# Mutating a nanobody against a BolA family protein

The target, a BolA family protein: MDTTSIEQMIQTGLPDAKVAVTGDDGVHFEALVVSPSFTGKSTLQRHRLVYATLGKLMGNEIHALGLRTETPEESN

The starting binder, a nanobody (VHH): QLQLVESGGGLVQAGGSMRLSCAASRNIRNYITGWHRQAPGKQRELVAKILPSLTLYADSVKGRFTISRDNTKNTVYLQMNSLKVEDTAVYYCAAQRPSSYYDYWGQGTQVTVSS

Modelled complex:
Amino acid sequence: MDTTSIEQMIQTGLPDAKVAVTGDDGVHFEALVVSPSFTGKSTLQRHRLVYATLGKLMGNEIHALGLRTETPEESN
Amino acid sequence: QLQLVESGGGLVQAGGSMRLSCAASRNIRNYITGWHRQAPGKQRELVAKILPSLTLYADSVKGRFTISRDNTKNTVYLQMNSLKVEDTAVYYCAAQRPSSYYDYWGQGTQVTVSS
Repeated sequence: MDTTSIEQMIQTGLPDAKVAVTGDDGVHFEALVVSPSFTGKSTLQRHRLVYATLGKLMGNEIHALGLRTETPEESN
Repeated sequence: QLQLVESGGGLVQAGGSMRLSCAASRNIRNYITGWHRQAPGKQRELVAKILPSLTLYADSVKGRFTISRDNTKNTVYLQMNSLKVEDTAVYYCAAQRPSSYYDYWGQGTQVTVSS
């Protein structure tokens, strides 16, 4: 699994987001996702939205995905 | 440990240009790297940050500042054009893993814009 594919899937599922993904070993990944749609949501709610964009890849091709989720205002 | 060293700051007249450099002690390909600034009496604020597929700018610098990175030299740059007195601050280079809240910081470099 490559980082570009993960970025595209997250971006497709959260069209208003800015997304950055790294992962040198192809199975453990880290992501920053910045979206205005996270306003008013808990960290758990935000993470669930991101995980939903990846579907069955979570736990299969993606063994772990560390997340940092922010609104644009939190990104400042 | 990742070490960051800024250079390129100094005194410049309003309307002028300046380029800041940040040398990293190791490969930064997988880091979000960027620049923050802190003016006297104000909170530190983001200026720009970069990762291969993501570039973010503060609204106050869009169109005037350009962040770039050379991974072969482990160096991050900030090109600052059309400088204003309001851009006067200490500029800090920063780096972090995308999912990490632990940041690495340089010592800062002073930029002073005179009218």

The site lies mainly on the target's β-strands, where A20, T22 and L32 offer surfaces for packing among the charged K18, E30 and R68. It extends to the target's D24 in a loop and E7 in a helix. Residues are numbered sequentially along each chain, not by an antibody scheme.

All structures and binding outcomes here are computed rather than measured. Each candidate is made from the reference, the best design so far, and compared with it.

## CDR3 and CDR1 on the target's sheet

What does Q96E do in CDR3, where the binder's Q96 hydrogen-bonds to target R68?

It is expected to reduce affinity, and no reliable binding pose emerges. Glutamate might seem a natural partner for arginine, but it gives up the amide's hydrogen-bond donor and adds a charge that may be costly to shield from water.

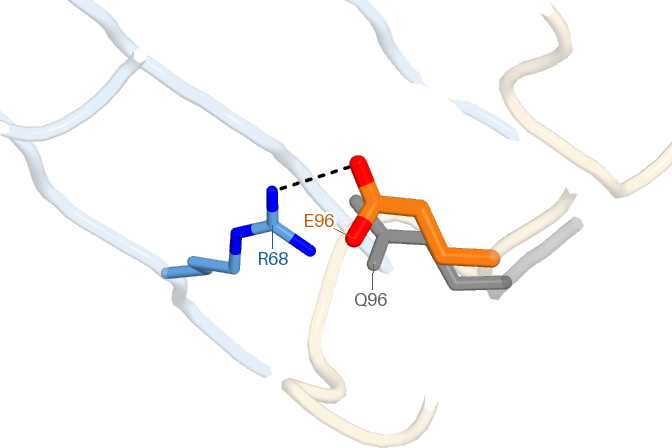
Q96E beside target R68, with the old side chain in gray, the new one in orange and the target in blue. In every panel, a dashed line is a polar contact in that particular model; the discussion ignores those that don't recur across predictions.

How does I32W fare in CDR1, where the binder's I32 rests against target L32?

The candidate underperforms in silico, and its placement on the target is uncertain. Tryptophan is also hydrophobic, but its broad ring system may not fit the space that isoleucine fills.

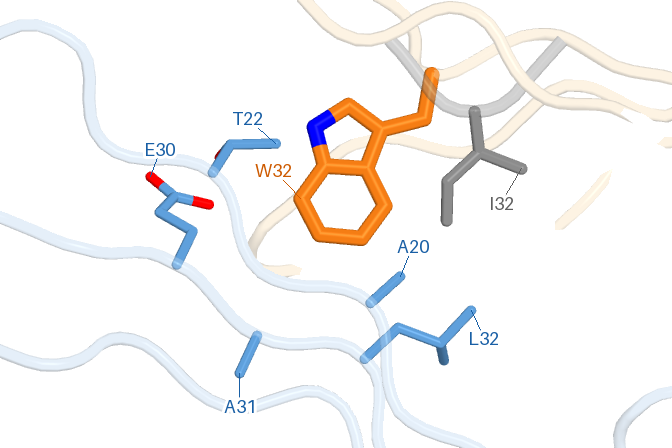
I32W with target A20, T22, E30, A31 and L32.

The binder's S99, in CDR3, hydrogen-bonds to target E30 through backbone and side chain and fits against E30, G66 and L67. What follows from S99K?

Lysine is expected to reduce affinity, and the complex cannot be modelled with confidence. Although its charge complements E30, its length probably crowds this spot.

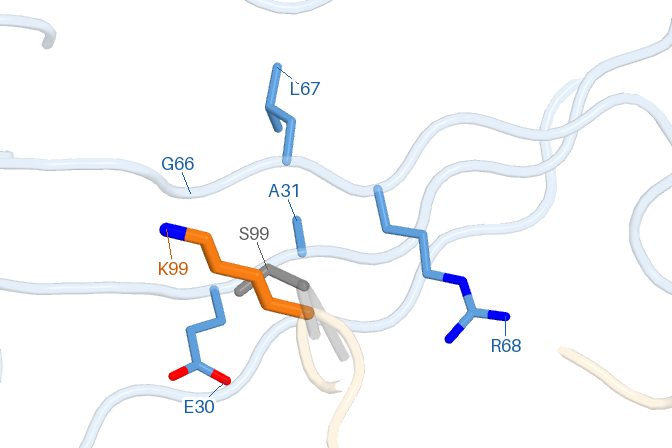
S99K with target E30, A31 and G66 to R68.

What about I32Y, which puts a phenol ring at the binder position touching target L32?

Tyrosine underperforms isoleucine in silico and yields no dependable pose. Taken with tryptophan, this suggests that large aromatic rings suit the patch less well than a compact aliphatic group.

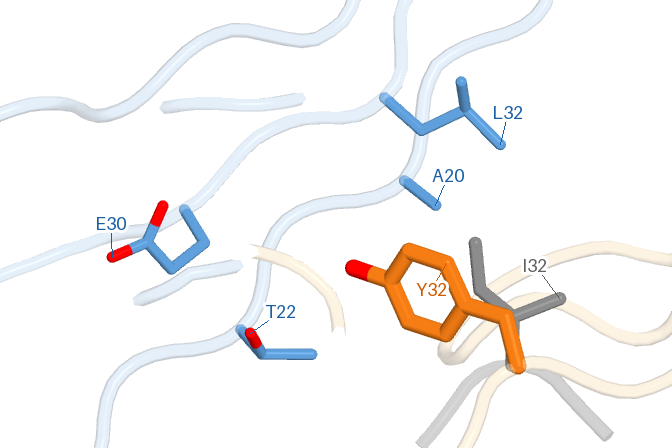
I32Y near target A20, T22, E30 and L32.

What happens when S99M replaces the binder's hydroxyl partner for target E30 with a nonpolar chain?

This mutation is expected to reduce affinity, and it leaves the binding mode unresolved. Methionine and lysine differ in charge but are both long, so size is the likelier problem.

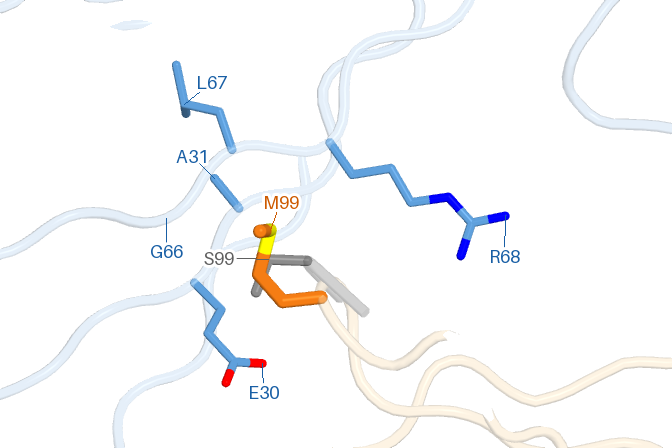
S99M among target E30, A31 and G66 to R68.

In CDR1, the binder's R29 forms a salt bridge with target D24. What is the effect of reversing its charge with R29D?

The candidate performs about like the reference in silico and is not kept. D29 makes no lasting contact with the target, so the original bridge seems to contribute little, perhaps because water competes well for both charges.

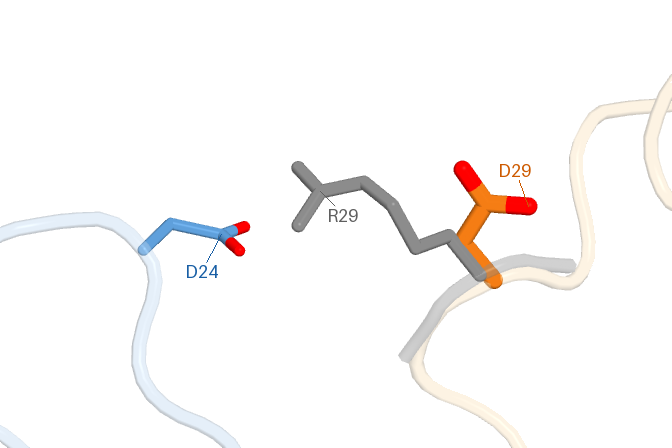
R29D beside target D24.

How does S99G compare, removing the binder side chain that meets target E30, G66 and L67?

It outperforms the starting design in silico and becomes the reference. G99 only grazes target E30, A31, G66, L67 and R68, so its own contacts do not explain the gain. Glycine's small size and backbone freedom may help the surrounding loop settle against the sheet.

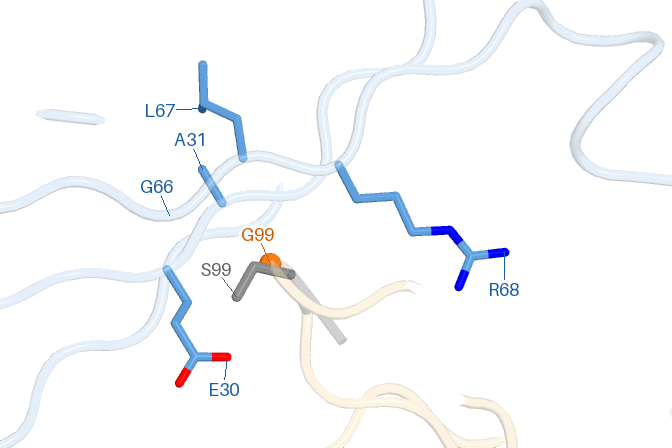
S99G with target E30, A31 and G66 to R68.

## Around the target's R68, E7 and E30

In this reference, Y101 of CDR3 lies against target R68 and hydrogen-bonds to the backbone of target T69. What does Y101H do?

It is expected to reduce affinity sharply, and no trustworthy pose remains. Histidine has a smaller ring and lacks the hydroxyl, so it probably cannot cover R68 and reach T69 as tyrosine does.

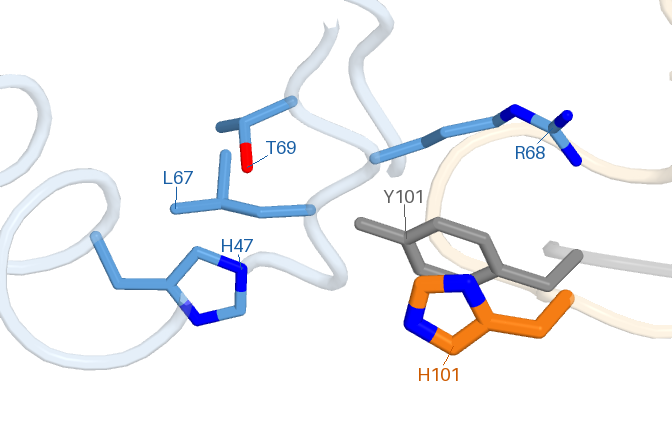
Y101H with target H47, L67, R68 and T69.

How does Q96E fare alongside G99, now that the binder's Q96 only brushes target L32 and R68?

It underperforms by a wide margin in silico, with no convincing arrangement of the two proteins. A residue with faint contacts can still be hard to replace, possibly because a new charge disturbs the loop around it.

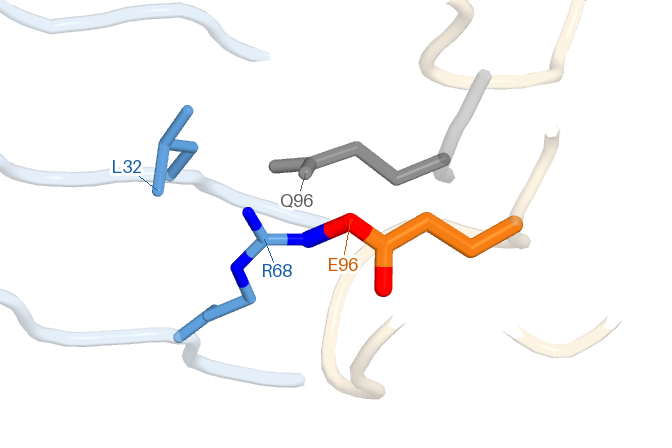
Q96E near target L32 and R68.

In CDR2, the binder's S53 now makes only light contact with target E7 and V19. What comes of S53R?

The mutation is expected to enhance affinity and joins S99G in the reference. R53 packs against E7 and forms a salt bridge with it. Arginine's reach and positive charge plausibly suit this acidic helix residue.

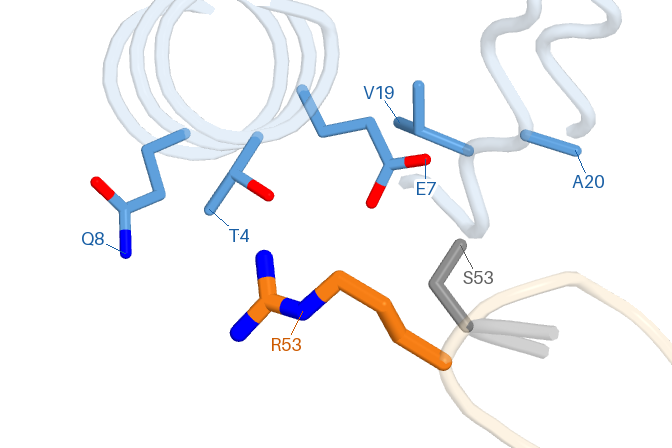
S53R with target T4, E7, Q8, V19 and A20.

What if Y101W enlarges the binder ring that sits against target R68 and bonds to the backbone of target T69?

In silico, the candidate underperforms badly, and its pose is unreliable. Tryptophan offers more surface but has a different shape and no hydroxyl. Since both a smaller and a larger ring lose, tyrosine's particular geometry appears to matter.

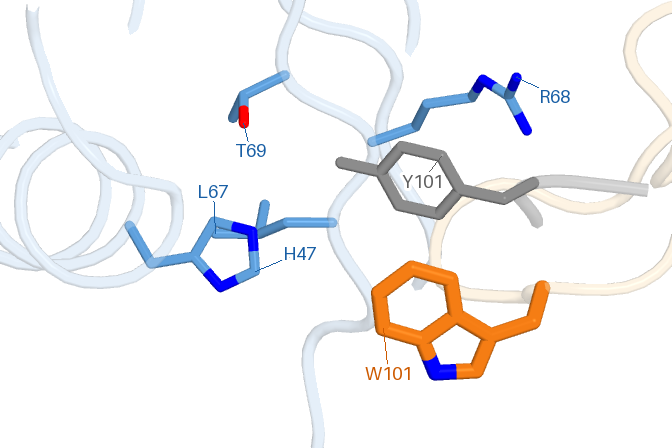
Y101W near target H47, L67, R68 and T69.

The binder's D103, in CDR3, has a salt bridge to target R68 in this reference. How does D103M change things?

It is expected to reduce affinity. M103 finds no stable partner on the target, and although binder Q96 gains packing and P98 a backbone hydrogen bond with R68, other contacts disappear. Binder I32 stops packing against target A20, as does binder R53 against target E7, and Y101 loses its bond to target T69. The aspartate may help position the binder as well as pair with R68.

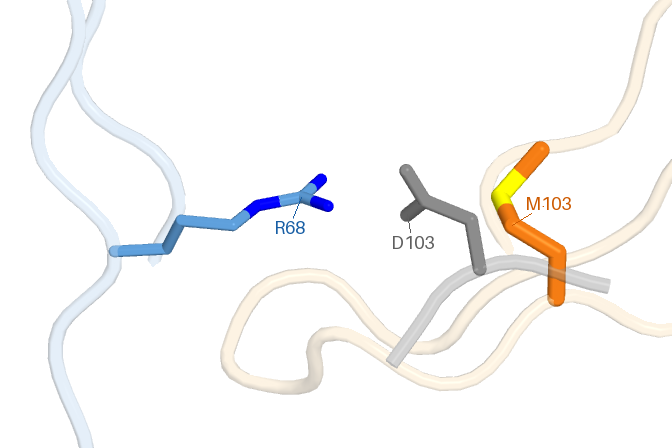
D103M beside target R68.

With R53 in place and the binder's Q96 still just skimming target L32 and R68, what does Q96E give?

The candidate greatly underperforms the reference in silico and cannot be placed with any certainty. The salt bridge gained in CDR2 evidently does not offset the cost of glutamate in CDR3.

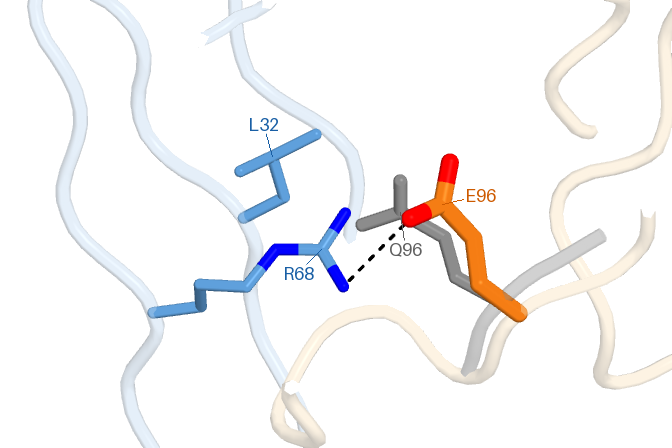
Q96E with target L32 and R68.

R97 in the binder's CDR3 packs against target E30 and forms a salt bridge with it. How does R97K, which keeps the charge, compare?

Lysine is expected to reduce affinity. K97 scarcely reaches E30, and the bridge is gone. Arginine's longer side chain and flat guanidinium group probably provide a fit that charge alone does not.

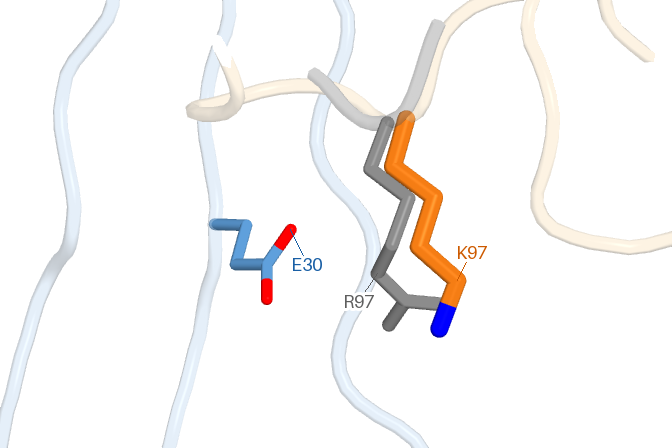
R97K beside target E30.

## CDR2 and CDR3 across the strands

The binder's P52, in CDR2, sits against target A20. What is the result of P52T?

It outperforms the reference by a large margin in silico and is carried forward with S53R and S99G. T52 itself touches target E7, A20, V21 and T22 only lightly, but contacts shift elsewhere. Binder K49 gains a salt bridge to target E70, binder L51 packs against target T22, and framework L46 meets target S75.

Meanwhile, binder I32, R53 and L56 lose their packing against target A20, E7 and K18, respectively. Removing proline's backbone constraint may let CDR2 relax and the nanobody seat itself differently.

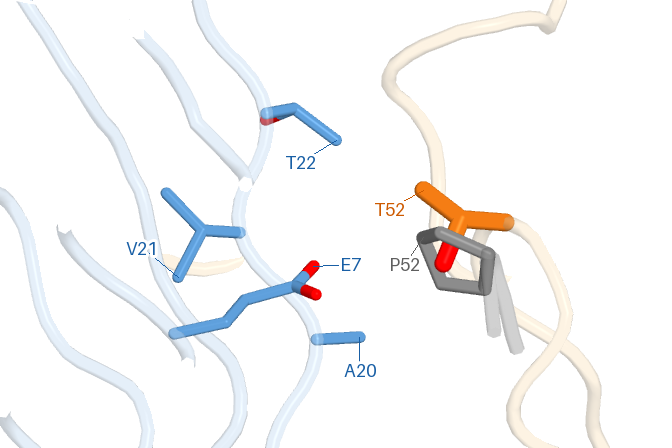
P52T with target E7, A20, V21 and T22.

The binder's Q96 now both hydrogen-bonds to target R68 and packs against it. What does Q96E do in this setting?

It is expected to reduce affinity, even though E96 does form a salt bridge with R68 here. Glutamate loses in every background tried, which suggests that the ion pair does not repay the cost of stripping water from the carboxylate or losing the amide.

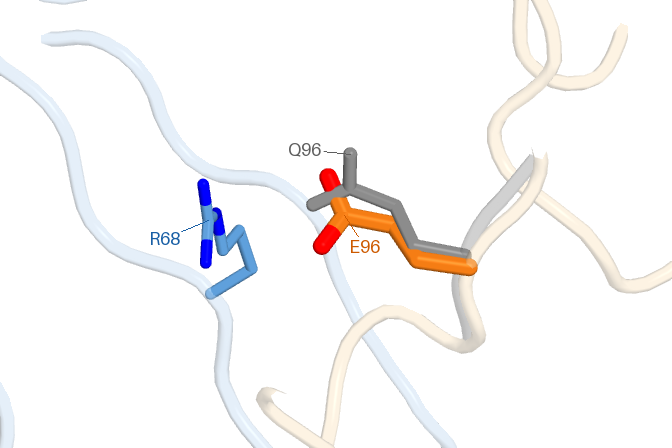
Q96E next to target R68.

The binder's G99 now makes a backbone hydrogen bond to target E30. What happens when G99S restores the original serine?

Predicted affinity is essentially unchanged, and the reference keeps glycine. S99 retains the backbone bond, adds a side-chain bond to E30 and packs against target E30 and G66. Binder P98 gains a backbone bond to target R68, while binder L46 leaves target S75. Glycine's earlier advantage therefore seems to depend on the rest of the binder.

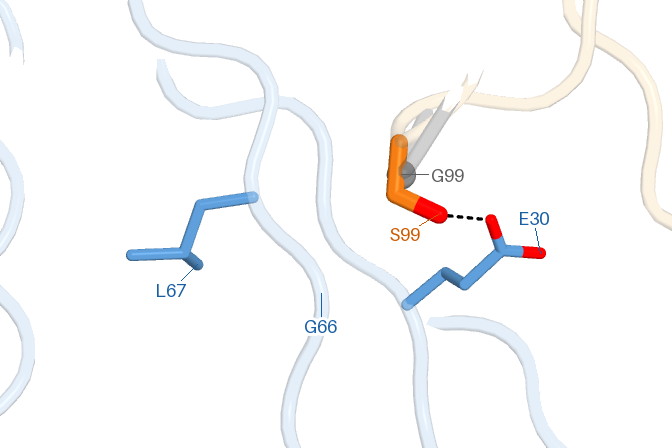
G99S with target E30, G66 and L67.

## The interface as a whole

The best design carries P52T+S53R+S99G and far outperforms the starting nanobody in silico, with a confidently predicted interface.

Its sequence: QLQLVESGGGLVQAGGSMRLSCAASRNIRNYITGWHRQAPGKQRELVAKILTRLTLYADSVKGRFTISRDNTKNTVYLQMNSLKVEDTAVYYCAAQRPGSYYDYWGQGTQVTVSS

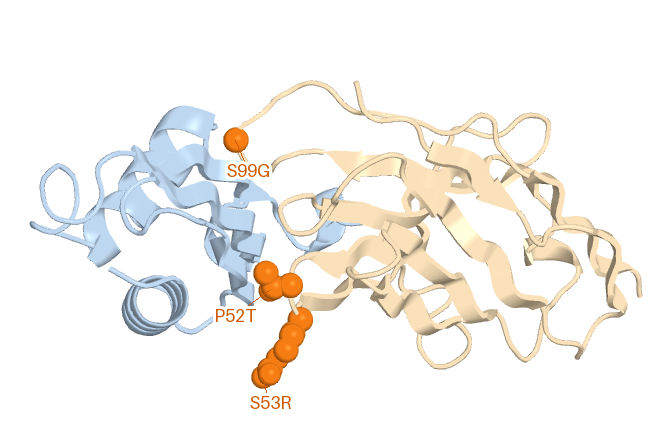
The whole final complex, with the target in pale blue, the binder in pale orange and the side chains changed by P52T+S53R+S99G as orange spheres.

The predictions favor a binder whose CDR3 residues 96 to 100 engage target E30 and R68, partly through backbone hydrogen bonds. They prefer neutral glutamine at 96, arginine at 97 and a very small residue, glycine or serine, at 99. Binder Y101 and D103 are also preferred to the replacements tried, although neither is among the final design's main contacts.

Around that core, the predictions favor compact, hydrophobic I32 against target L32, and threonine over proline at binder position 52, with the neighboring L51 and L54 lying along the target strand from K18 to T22. Arginine is preferred to serine at 53, though its contact with target E7 does not persist in the final model. Binder K49 pairs with target E70, but no candidate tests that bridge directly, while the one from binder R29 appears dispensable.

The changes to avoid in the binder, by these predictions, are large aromatics at 32, a negative charge at 96, lysine at 97, long side chains at 99, histidine or tryptophan at 101, and methionine at 103.